# Shaping an antibody Fv against a thioredoxin family protein

A tryptophan sits in a loop just ahead of a pair of cysteines, the signature of the thioredoxin family. It marks the site studied here, on a thioredoxin family protein from an Acholeplasmataceae bacterium.

Target: MVNMITYLNSLNYNKEVTLNKKRVILLFTASWCLACDEILPKYEQWAKRYSNKLEFKIVDMHKNKRIVKKYDVASSLTFLIIENKTVINRFAGMQTDETFDYFINRK

Starting Fv, VH and VL: VH: QVKLVQSGAEVKKPGASVKVSCKASGYDSIYYAIAWVRQAPGQGLEWIGEIEVVNGNTNYAQKFQGRATMTADTSTSTVYMELSSLRSEDTAVYYCARSRIHLYRYGVWGQGTTVTVSS VL: DIQMTQSPSSLSASVGDRVTITCQASQDVEGELNWYQQKPGKAPKLLIYYANKLKSGVPSRFSGSGSGTDYTFTISSLQPEDIATYYCQQAEDPPYTFGGGTKVEIK

Here is the predicted structure of the unmutated complex.
């Protein structure tokens, strides 16, 4: 099975996000997240489906408080789409295949 | 439903090594960590270490550093834990347990493997 | 390493009694504290994660509370099927250590 998701930390953040020329999506997760067991299998499927459009990343909110603060993320299940160092879209909560597709294609 | 199925009981002499397997069935995701936890007779639970299946990264408790080796075979959905230089105090039931990476909770456990070390 | 001190080591209570078990960490674990139930000859079973989040399918008589270094596990009305040994586990910093366990019996 091929890895399609990067787990961000302080060591790889700059390479994987700041210096990345491709569009990236960040999903903020936490151990206190009740819905993460449901959303994460979907996120894995979306990473496969949309690998040619976005690079998929996960941020553990507990261990990456600097990244959380940088993007002013208030809750788990927050999604940020970043291109050229700029957040171009932000959405949160449980998603369906249809709502996720809508948000990643939103201008 | 994910199940973790472990290899059978082992009887070993001091100084030998043992290799225990933990096979996941019913799900093929690589985005999990497999931990090994042991329990000596009449004693509590002792965390040995873990392996992240997606990247092969390991973390061992200092007590087991140099004696425990964990590996993953993603083609068979199987994780192995090898413990070397066995002593009588290594006699225990060895469990594998699984958590999604970064969720830090063991929601699925194997049935346990009894390892007996005696002369 | 973070040491986990769990008390009491054993207790006996009647069916219907409120049971309280405590767990103290040697340093702040920031809510990363799980509770497991283990019956004789069986693997542990996760009941509570992140101090107070009930795993799906776990009866509501089980609860957890606490923060920092001090955590409490409660069975609101002890049932015969709750005879087991209970363990806390910190999940803040590896090695992810367990408490010494509390054996719960019906008197």
């Amino acid at each position: 099975m091929v890895n399609m998701i990067t787990y961000l930390n302080s060591l790889n953040y700059n390479k994987e996000v700041t210096l990345n020329k491709k569009r990236v999506i960040l999903l903020f997760t936490a151990s206190w997240c009740l819905a993460c067991d449901e959303i994460l299998p979907k996120y894995e499927q979306w990473a496969k489906r949309y690998s040619n459009k976005l690079e998929f990343k996960i941020v553990d909110m507990h261990k990456n408080k600097r990244i959380v603060k940088k993007y002013d993320v208030a809750s788990s299940l927050t999604f940020l789409i970043i291109e050229n160092k700029t957040v171009i879209n932000r959405f949160a909560g449980m998603q369906t295949d249809e709502t996720f597709d809508y948000f990643i294609n939103r201008k | 439903q994910v199940k973790l199925v472990q290899s059978g009981a082992e009887v070993k002499k001091p100084g030998a090594s043992v290799k225990v397997s933990c096979k996941a069935s019913g799900y093929d995701s690589i985005y999990y960590a497999i931990a090994w936890v042991r329990q000596a007779p009449g004693q509590g639970l002792e965390w040995i270490g873990e392996i992240e299946v997606v990247n092969g990264n390991t973390n061992y408790a200092q007590k087991f550093q140099g004696r425990a080796t964990m590996t993953a075979d993603t083609s068979t959905s199987t994780v192995y834990m090898e413990l070397s230089s066995l002593r009588s105090e290594d006699t225990a039931v060895y469990y594998c347990a699984r958590s999604r990476i970064h969720l830090y909770r063991y929601g699925v456990w194997g049935q346990g493997t009894t390892v007996t070390v005696s002369s | 390493d973070i040491q986990m001190t769990q008390s009491p080591s054993s207790l006996s209570a009647s069916v219907g009694d409120r049971v309280t078990i405590t767990c103290q960490a040697s340093q702040d674990v920031e809510g990363e504290l799980n509770w497991y139930q283990q019956k004789p000859g069986k693997a542990p079973k996760l009941l509570i994660y992140y101090a107070n989040k009930l795993k799906s399918g776990v009866p509501s008589r089980f609860s957890g509370s606490g923060s920092g270094t001090d955590y409490t596990f409660t069975i609101s009305s002890l049932q015969p099927e709750d005879i087991a040994t209970y363990y806390c586990q910190q999940a803040e910093d590896p090695p992810y250590t367990f408490g010494g366990g509390t054996k719960v019996e019906i008197k």

All structures and outcomes here are computed, so each mutation's effect is inferred from prediction rather than measured. Numbering is sequential along each chain. Binder residues are marked VH or VL, and unmarked residues belong to the target.

At the start, VH CDR-H1 meets the target's N-terminal stretch and helix residue E44. CDR-H3 spans Y7, D60 and the helix carrying D37, L40 and P41, while VL covers the W32 loop and H62. Each variant is built on the incumbent, the best design so far, and compared with it.

## VH S29I+I101N

Q: Does VH S29I+I101N tend to improve or spoil predicted binding?

A: It spoils it badly. In the incumbent, VH S29 in CDR-H1 hydrogen-bonds to E44, and VH I101 in CDR-H3 rests against Y7. Isoleucine cannot make that side-chain bond, and asparagine is a more polar partner for the ring. The variant cannot be placed reliably, and either mutation could be responsible.

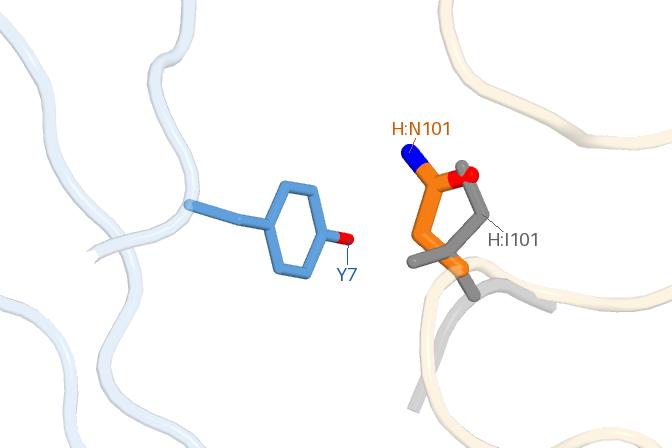
VH I101N near target Y7, with the old side chain gray, the new one orange and target residues blue. Here and below, any dashes link polar atoms that lie close in one sampled model; only those that persist from model to model count as bonds in the text.

## VH H102Y

Q: Does VH H102Y show enhanced predicted affinity over the incumbent?

A: No, diminished. Tyrosine keeps this CDR-H3 position's contacts with Y7 and D60, and VH Y31 gains a bond to the I5 backbone. However, VH L103 leaves C36 and L40 for S31, and VH R100 loses P41. The larger ring may nudge the loop off the helix.

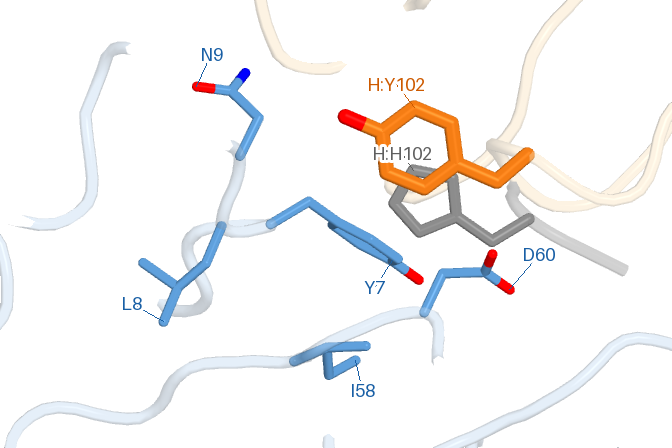
VH H102Y with target Y7, L8, N9, I58 and D60.

## VL E32D

Q: Is the target expected to be bound less tightly after VL E32D?

A: Yes, far less tightly. VL E32 in CDR-L1 hydrogen-bonds to S31 and touches H62, whereas the variant finds no dependable position. Aspartate keeps the charge but is a carbon shorter, so it may place that charge poorly.

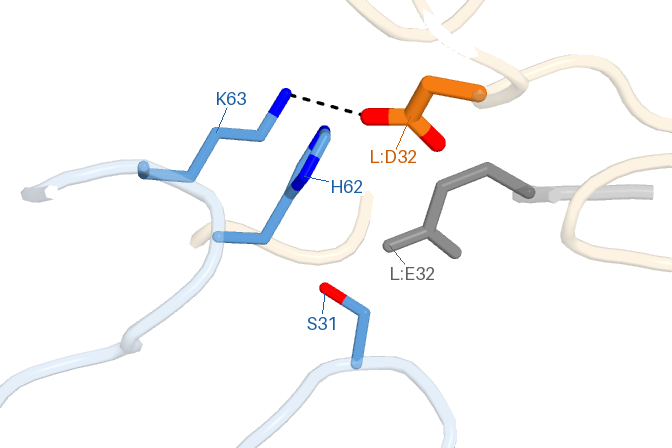
VL E32D with target S31, H62 and K63.

## VH R100H + VL Y50E

Q: Does VH R100H + VL Y50E weaken or strengthen the modelled association?

A: It weakens it greatly, leaving the binding geometry uncertain. VH R100 in CDR-H3 lies across L40 and P41 and forms a salt bridge with E44, while VL Y50 in CDR-L2 leans on W32. Histidine has less reach, and glutamate replaces an aromatic face with a charge. Their effects cannot be separated.

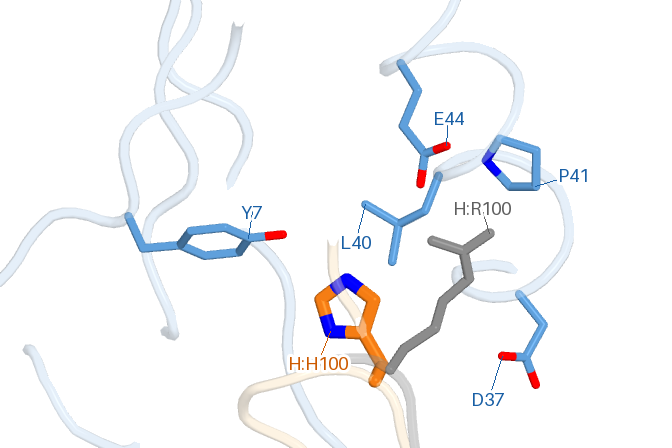
VH R100H, laid onto the earlier design's pose, with target Y7, D37, L40, P41 and E44.

## VH R100Y

Q: Would swapping the incumbent for VH R100Y improve our predicted hit?

A: Yes, an improvement, and it becomes the incumbent. Tyrosine gives up the E44 salt bridge but still covers L40 and P41. VH Y27 gains contact with P41, VH Y31 bonds to the I5 backbone, and VH R105 bonds to the C33 backbone. A broad ring seems to suit this nonpolar patch better than a long cation.

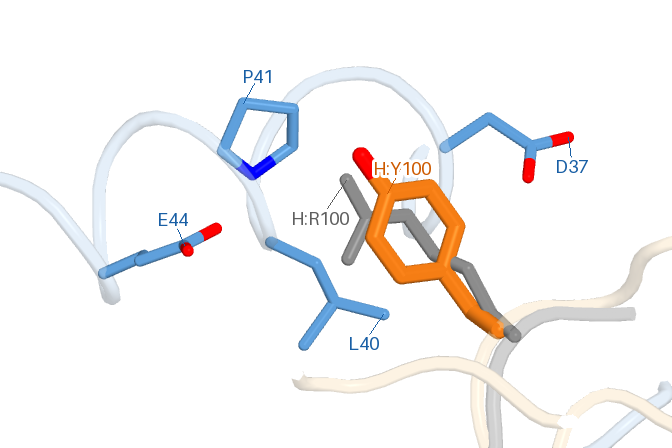
VH R100Y with target D37, L40, P41 and E44.

## VL E30D+E32I

Q: Is VL E30D+E32I predicted to help or harm binding?

A: It harms it. Both new CDR-L1 residues touch H62, but the salt bridge from VL E30 to K65 and the hydrogen bond from VL E32 to S31 disappear. Either loss may matter. The setback is milder than with VL E32D, so a missing S31 bond is unlikely to explain that earlier result fully.

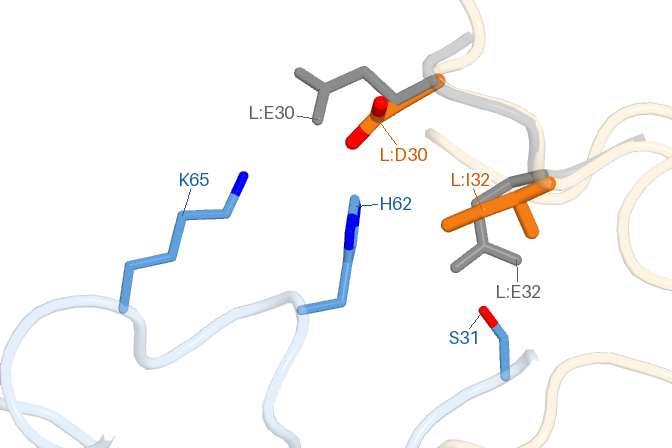
VL E30D+E32I with target S31, H62 and K65.

## VH I101K

Q: Does VH I101K enhance computed affinity?

A: No, it diminishes it. Lysine touches Y7 just as isoleucine does, so the contacts offer no explanation. A compact hydrophobic side chain may simply suit the ring better than a flexible, charged one.

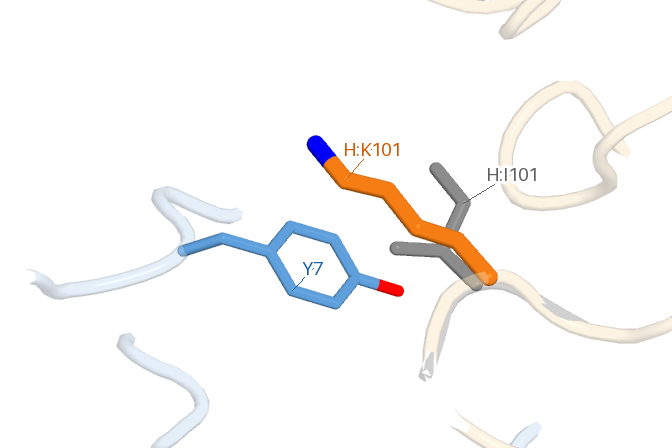
VH I101K beside target Y7.

## VH Y27Q+S29N

Q: Will the predicted grip be looser after VH Y27Q+S29N?

A: Yes, much looser. VH N29 preserves the hydrogen bond to E44, but VH Q27 holds no lasting contact where tyrosine met P41. VH Y31 also loses its bond to the I5 backbone. The missing ring is a plausible cause, though neither CDR-H1 mutation is tested alone.

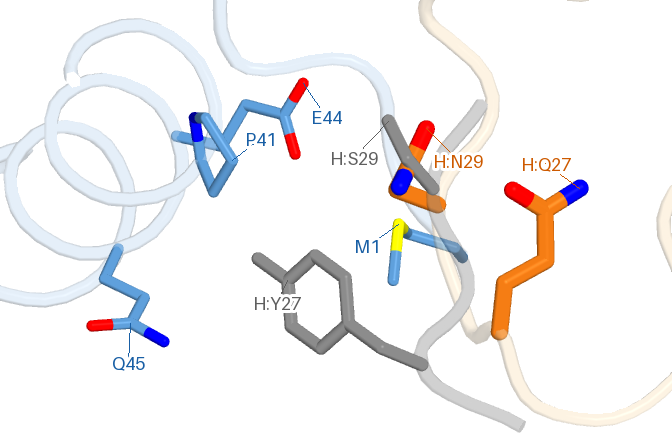
VH Y27Q+S29N with target M1, P41, E44 and Q45.

## VH D28K

Q: Does VH D28K weaken or strengthen the predicted association?

A: Neither, and the incumbent stays. The CDR-H1 aspartate only grazes E44, while lysine settles against M1 and VH Y100 picks up D37. Tolerance of a charge reversal suggests a peripheral position.

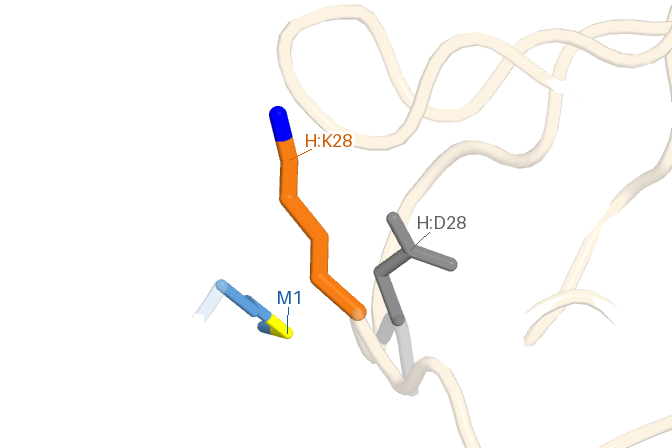
VH D28K beside target M1.

## VH Y31P+Y104I

Q: Would moving to VH Y31P+Y104I improve the modelled hit?

A: No, it is a major setback, with no trustworthy arrangement of the complex. VH Y31 in CDR-H1 hydrogen-bonds to N3 and the backbones of M4 and I5, and nestles among I5, Y7 and E44. VH Y104 in CDR-H3 bonds to D60. Both replacements remove a ring and a hydroxyl, and proline also constrains the loop, so the blame cannot be assigned.

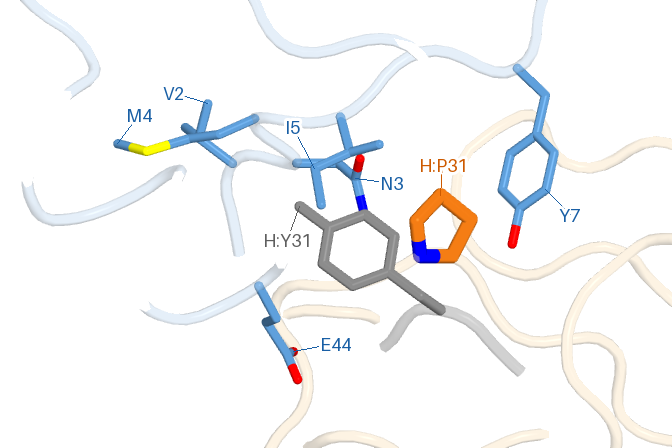
VH Y31P with target V2, N3, M4, I5, Y7 and E44.

## VH G107N + VL Y49F

Q: Does VH G107N + VL Y49F tend to improve or spoil computed binding?

A: It improves it, and both mutations are carried forward. In CDR-H3, asparagine hydrogen-bonds to D37 where glycine had no stable contact. In the VL framework, tyrosine only skims S31, C33 and L34, whereas phenylalanine sits against L34. An amide suits a carboxylate and a nonpolar ring suits a leucine, so either could contribute.

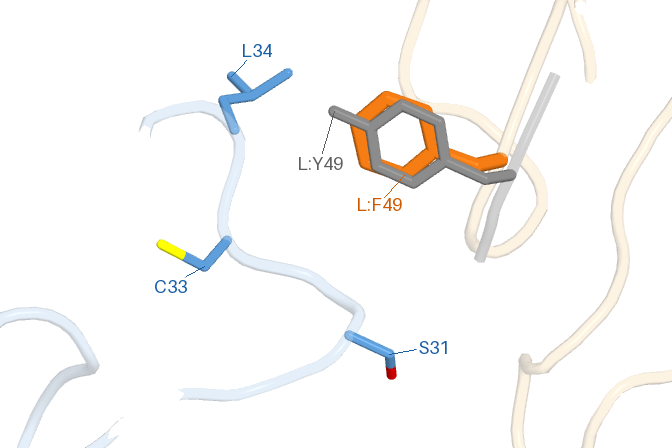
VL Y49F with target S31, C33 and L34.

## VH Y100D+I101V

Q: Does VH Y100D+I101V show higher predicted affinity than the incumbent?

A: No, far lower. Valine still reaches Y7, and VH Y104 bonds to D60. But aspartate abandons the tyrosine's contacts with D37, L40 and P41 and puts a negative charge near D37, which loses its bond to VH N107. Repulsion and lost packing are likely causes, although valine's share is unknown.

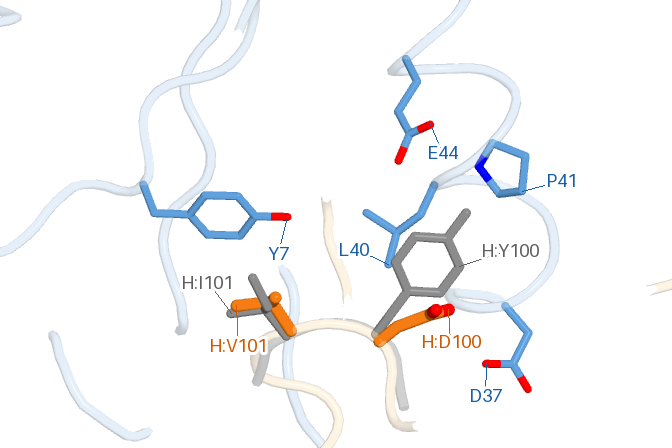
VH Y100D+I101V with target Y7, D37, L40, P41 and E44.

## VH R105L + VL L54T

Q: Is the target bound less tightly in the model after VH R105L + VL L54T?

A: Yes, far less tightly, and the Fv has no convincing placement. VH R105 in CDR-H3 forms a salt bridge with D37 and bonds to the S31 and C33 backbones, none of which a leucine side chain can do. VL L54 in CDR-L2 merely brushes L34, so arginine's loss is the likelier, though unproven, cause.

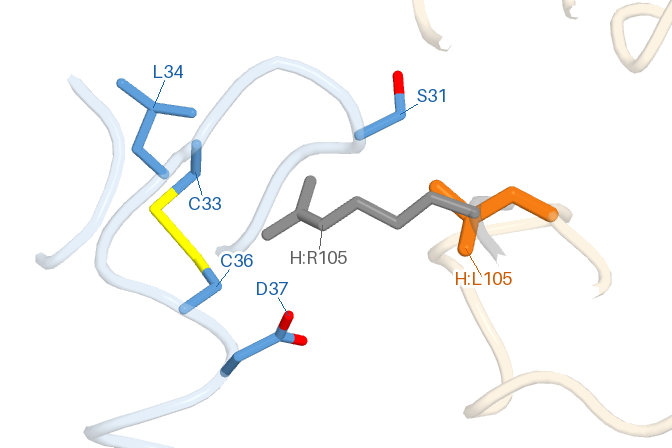
VH R105L with target S31, C33, L34, C36 and D37.

## VH Y31W + VL E92A

Q: Is VH Y31W + VL E92A expected to weaken or strengthen the association?

A: It weakens it sharply. Tryptophan keeps the packing against I5, Y7 and E44 but drops the hydrogen bonds to N3, M4 and I5. In CDR-L3, alanine loses the bond to H62. VH V54 also leaves N3, and VL E30 leaves H62 and K65. Both ends of the interface suffer, so either mutation may be at fault.

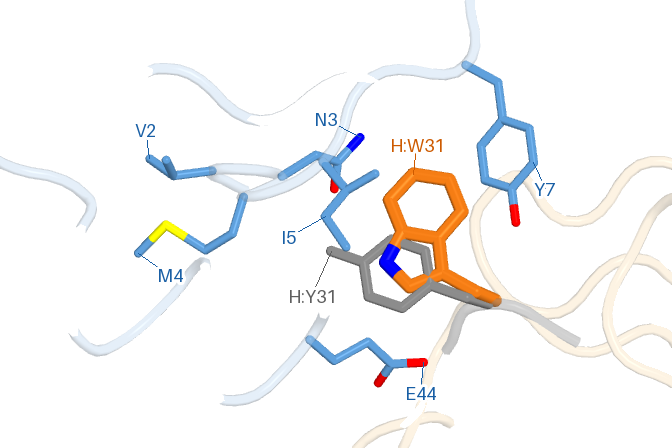
VH Y31W with target V2, N3, M4, I5, Y7 and E44.

## VH H102D

Q: Would trading the incumbent for VH H102D improve our predicted hit?

A: No, it is a lateral change and is not kept. Aspartate loses histidine's contact with Y7 and gains a salt bridge with K63, but it also sits against the like-charged D60. Gain and cost may cancel.

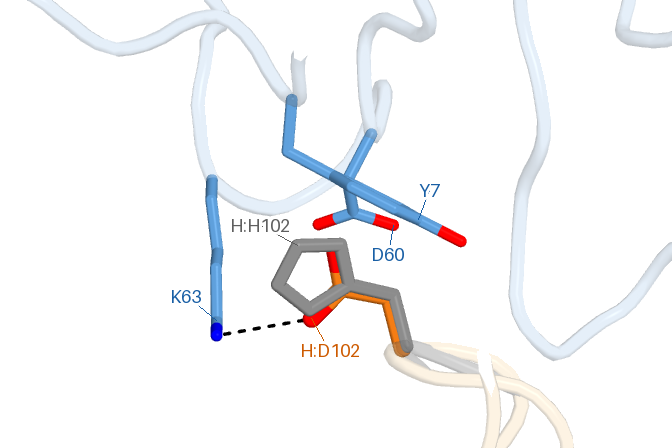
VH H102D with target Y7, D60 and K63.

## VH H102D+Y104K

Q: Does VH H102D+Y104K tend to improve or spoil predicted binding?

A: It improves it and becomes the incumbent. VH D102 again pairs with K63 beside D60. VH K104 only grazes S31 and H62, replacing a tyrosine whose contacts are by now also faint, and VL E30 lets go of H62 and K65. Since VH H102D alone is neutral, lysine makes the difference in this background. Direct contacts do not show why, but its charge may offset the neighbouring acids.

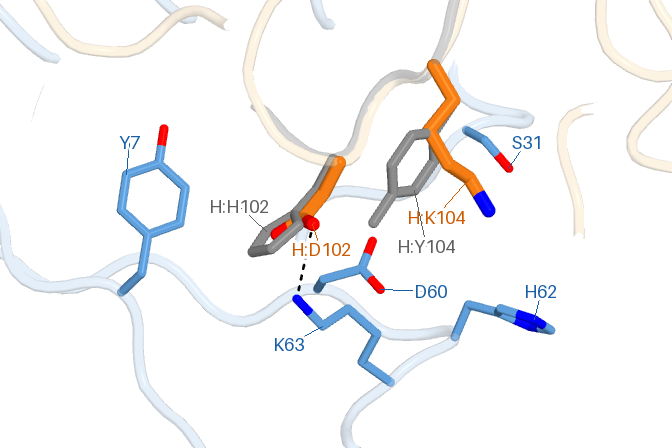
VH H102D+Y104K with target Y7, S31, D60, H62 and K63.

## VH Y31W + VL E92D

Q: Does VH Y31W + VL E92D enhance modelled affinity?

A: No, it is greatly diminished. Tryptophan keeps its packing and bonds to E44, but again lacks the hydrogen bonds to N3, M4 and I5. The shorter VL D92 hardly reaches H62. CDR-H3 contacts also shift: VH D102 trades K63 for Y7 and T29, VH L103 replaces VH Y100 at D37, and VH I101 leaves Y7. Both tryptophan variants also alter VL E92, so neither position is isolated.

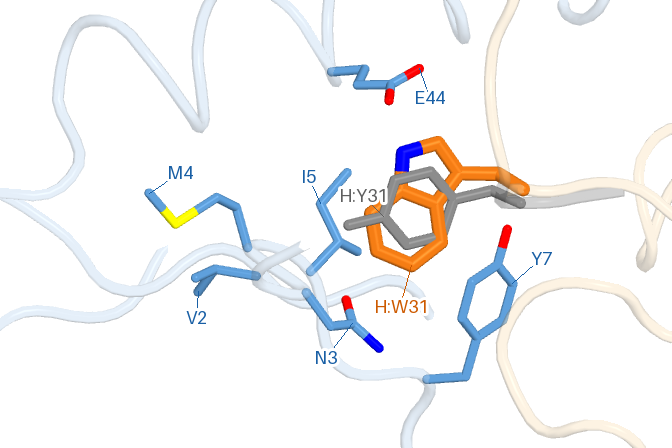
VH Y31W with target V2, N3, M4, I5, Y7 and E44.

## What this target wants from a binder

The best design carries VH R100Y+H102D+Y104K+G107N and VL Y49F. It is predicted to bind far better than the start, with a confidently modelled interface.

Final Fv: VH: QVKLVQSGAEVKKPGASVKVSCKASGYDSIYYAIAWVRQAPGQGLEWIGEIEVVNGNTNYAQKFQGRATMTADTSTSTVYMELSSLRSEDTAVYYCARSYIDLKRYNVWGQGTTVTVSS VL: DIQMTQSPSSLSASVGDRVTITCQASQDVEGELNWYQQKPGKAPKLLIFYANKLKSGVPSRFSGSGSGTDYTFTISSLQPEDIATYYCQQAEDPPYTFGGGTKVEIK

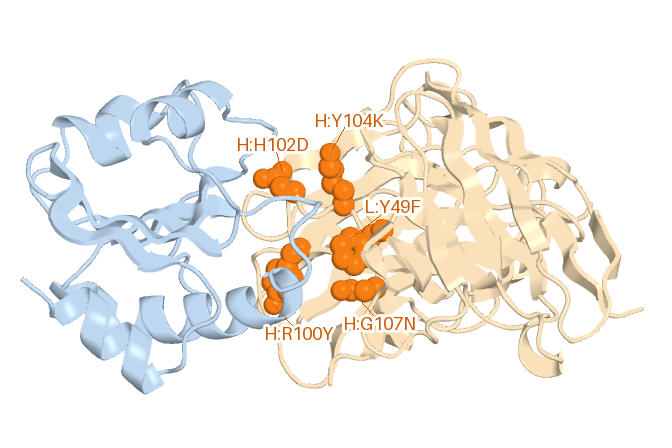
The final complex, with the target pale blue, the binder pale orange and side chains that differ from the start as orange spheres.

Along the helix, the predictions favor nonpolar cover: tyrosines at VH 27 and VH 100 over P41, with VH Y100 and VH L103 on L40. The acids there take hydrogen-bond donors, with VH R105 and VH N107 at D37 and VH Y27 and VH S29 at E44. At the N-terminal stretch, they favor VH Y31, which both packs and hydrogen-bonds, and a hydrophobic VH I101 against Y7.

On the other side, they favor aromatic VL F49 and VL Y50 at L34 and W32, and full-length glutamates at VL 32 and VL 92 for S31 and H62. Near D60 and K63, VH D102 is favored when accompanied by VH K104.

The predictions argue against tyrosine at VH 102, lysine at VH 101 and aspartate at VL 32. On the weaker evidence of paired mutations, they also discourage an acid at VH 100, removing the rings at VH 27 or VL 50, and replacing VH Y31, VH R105 or VL E92.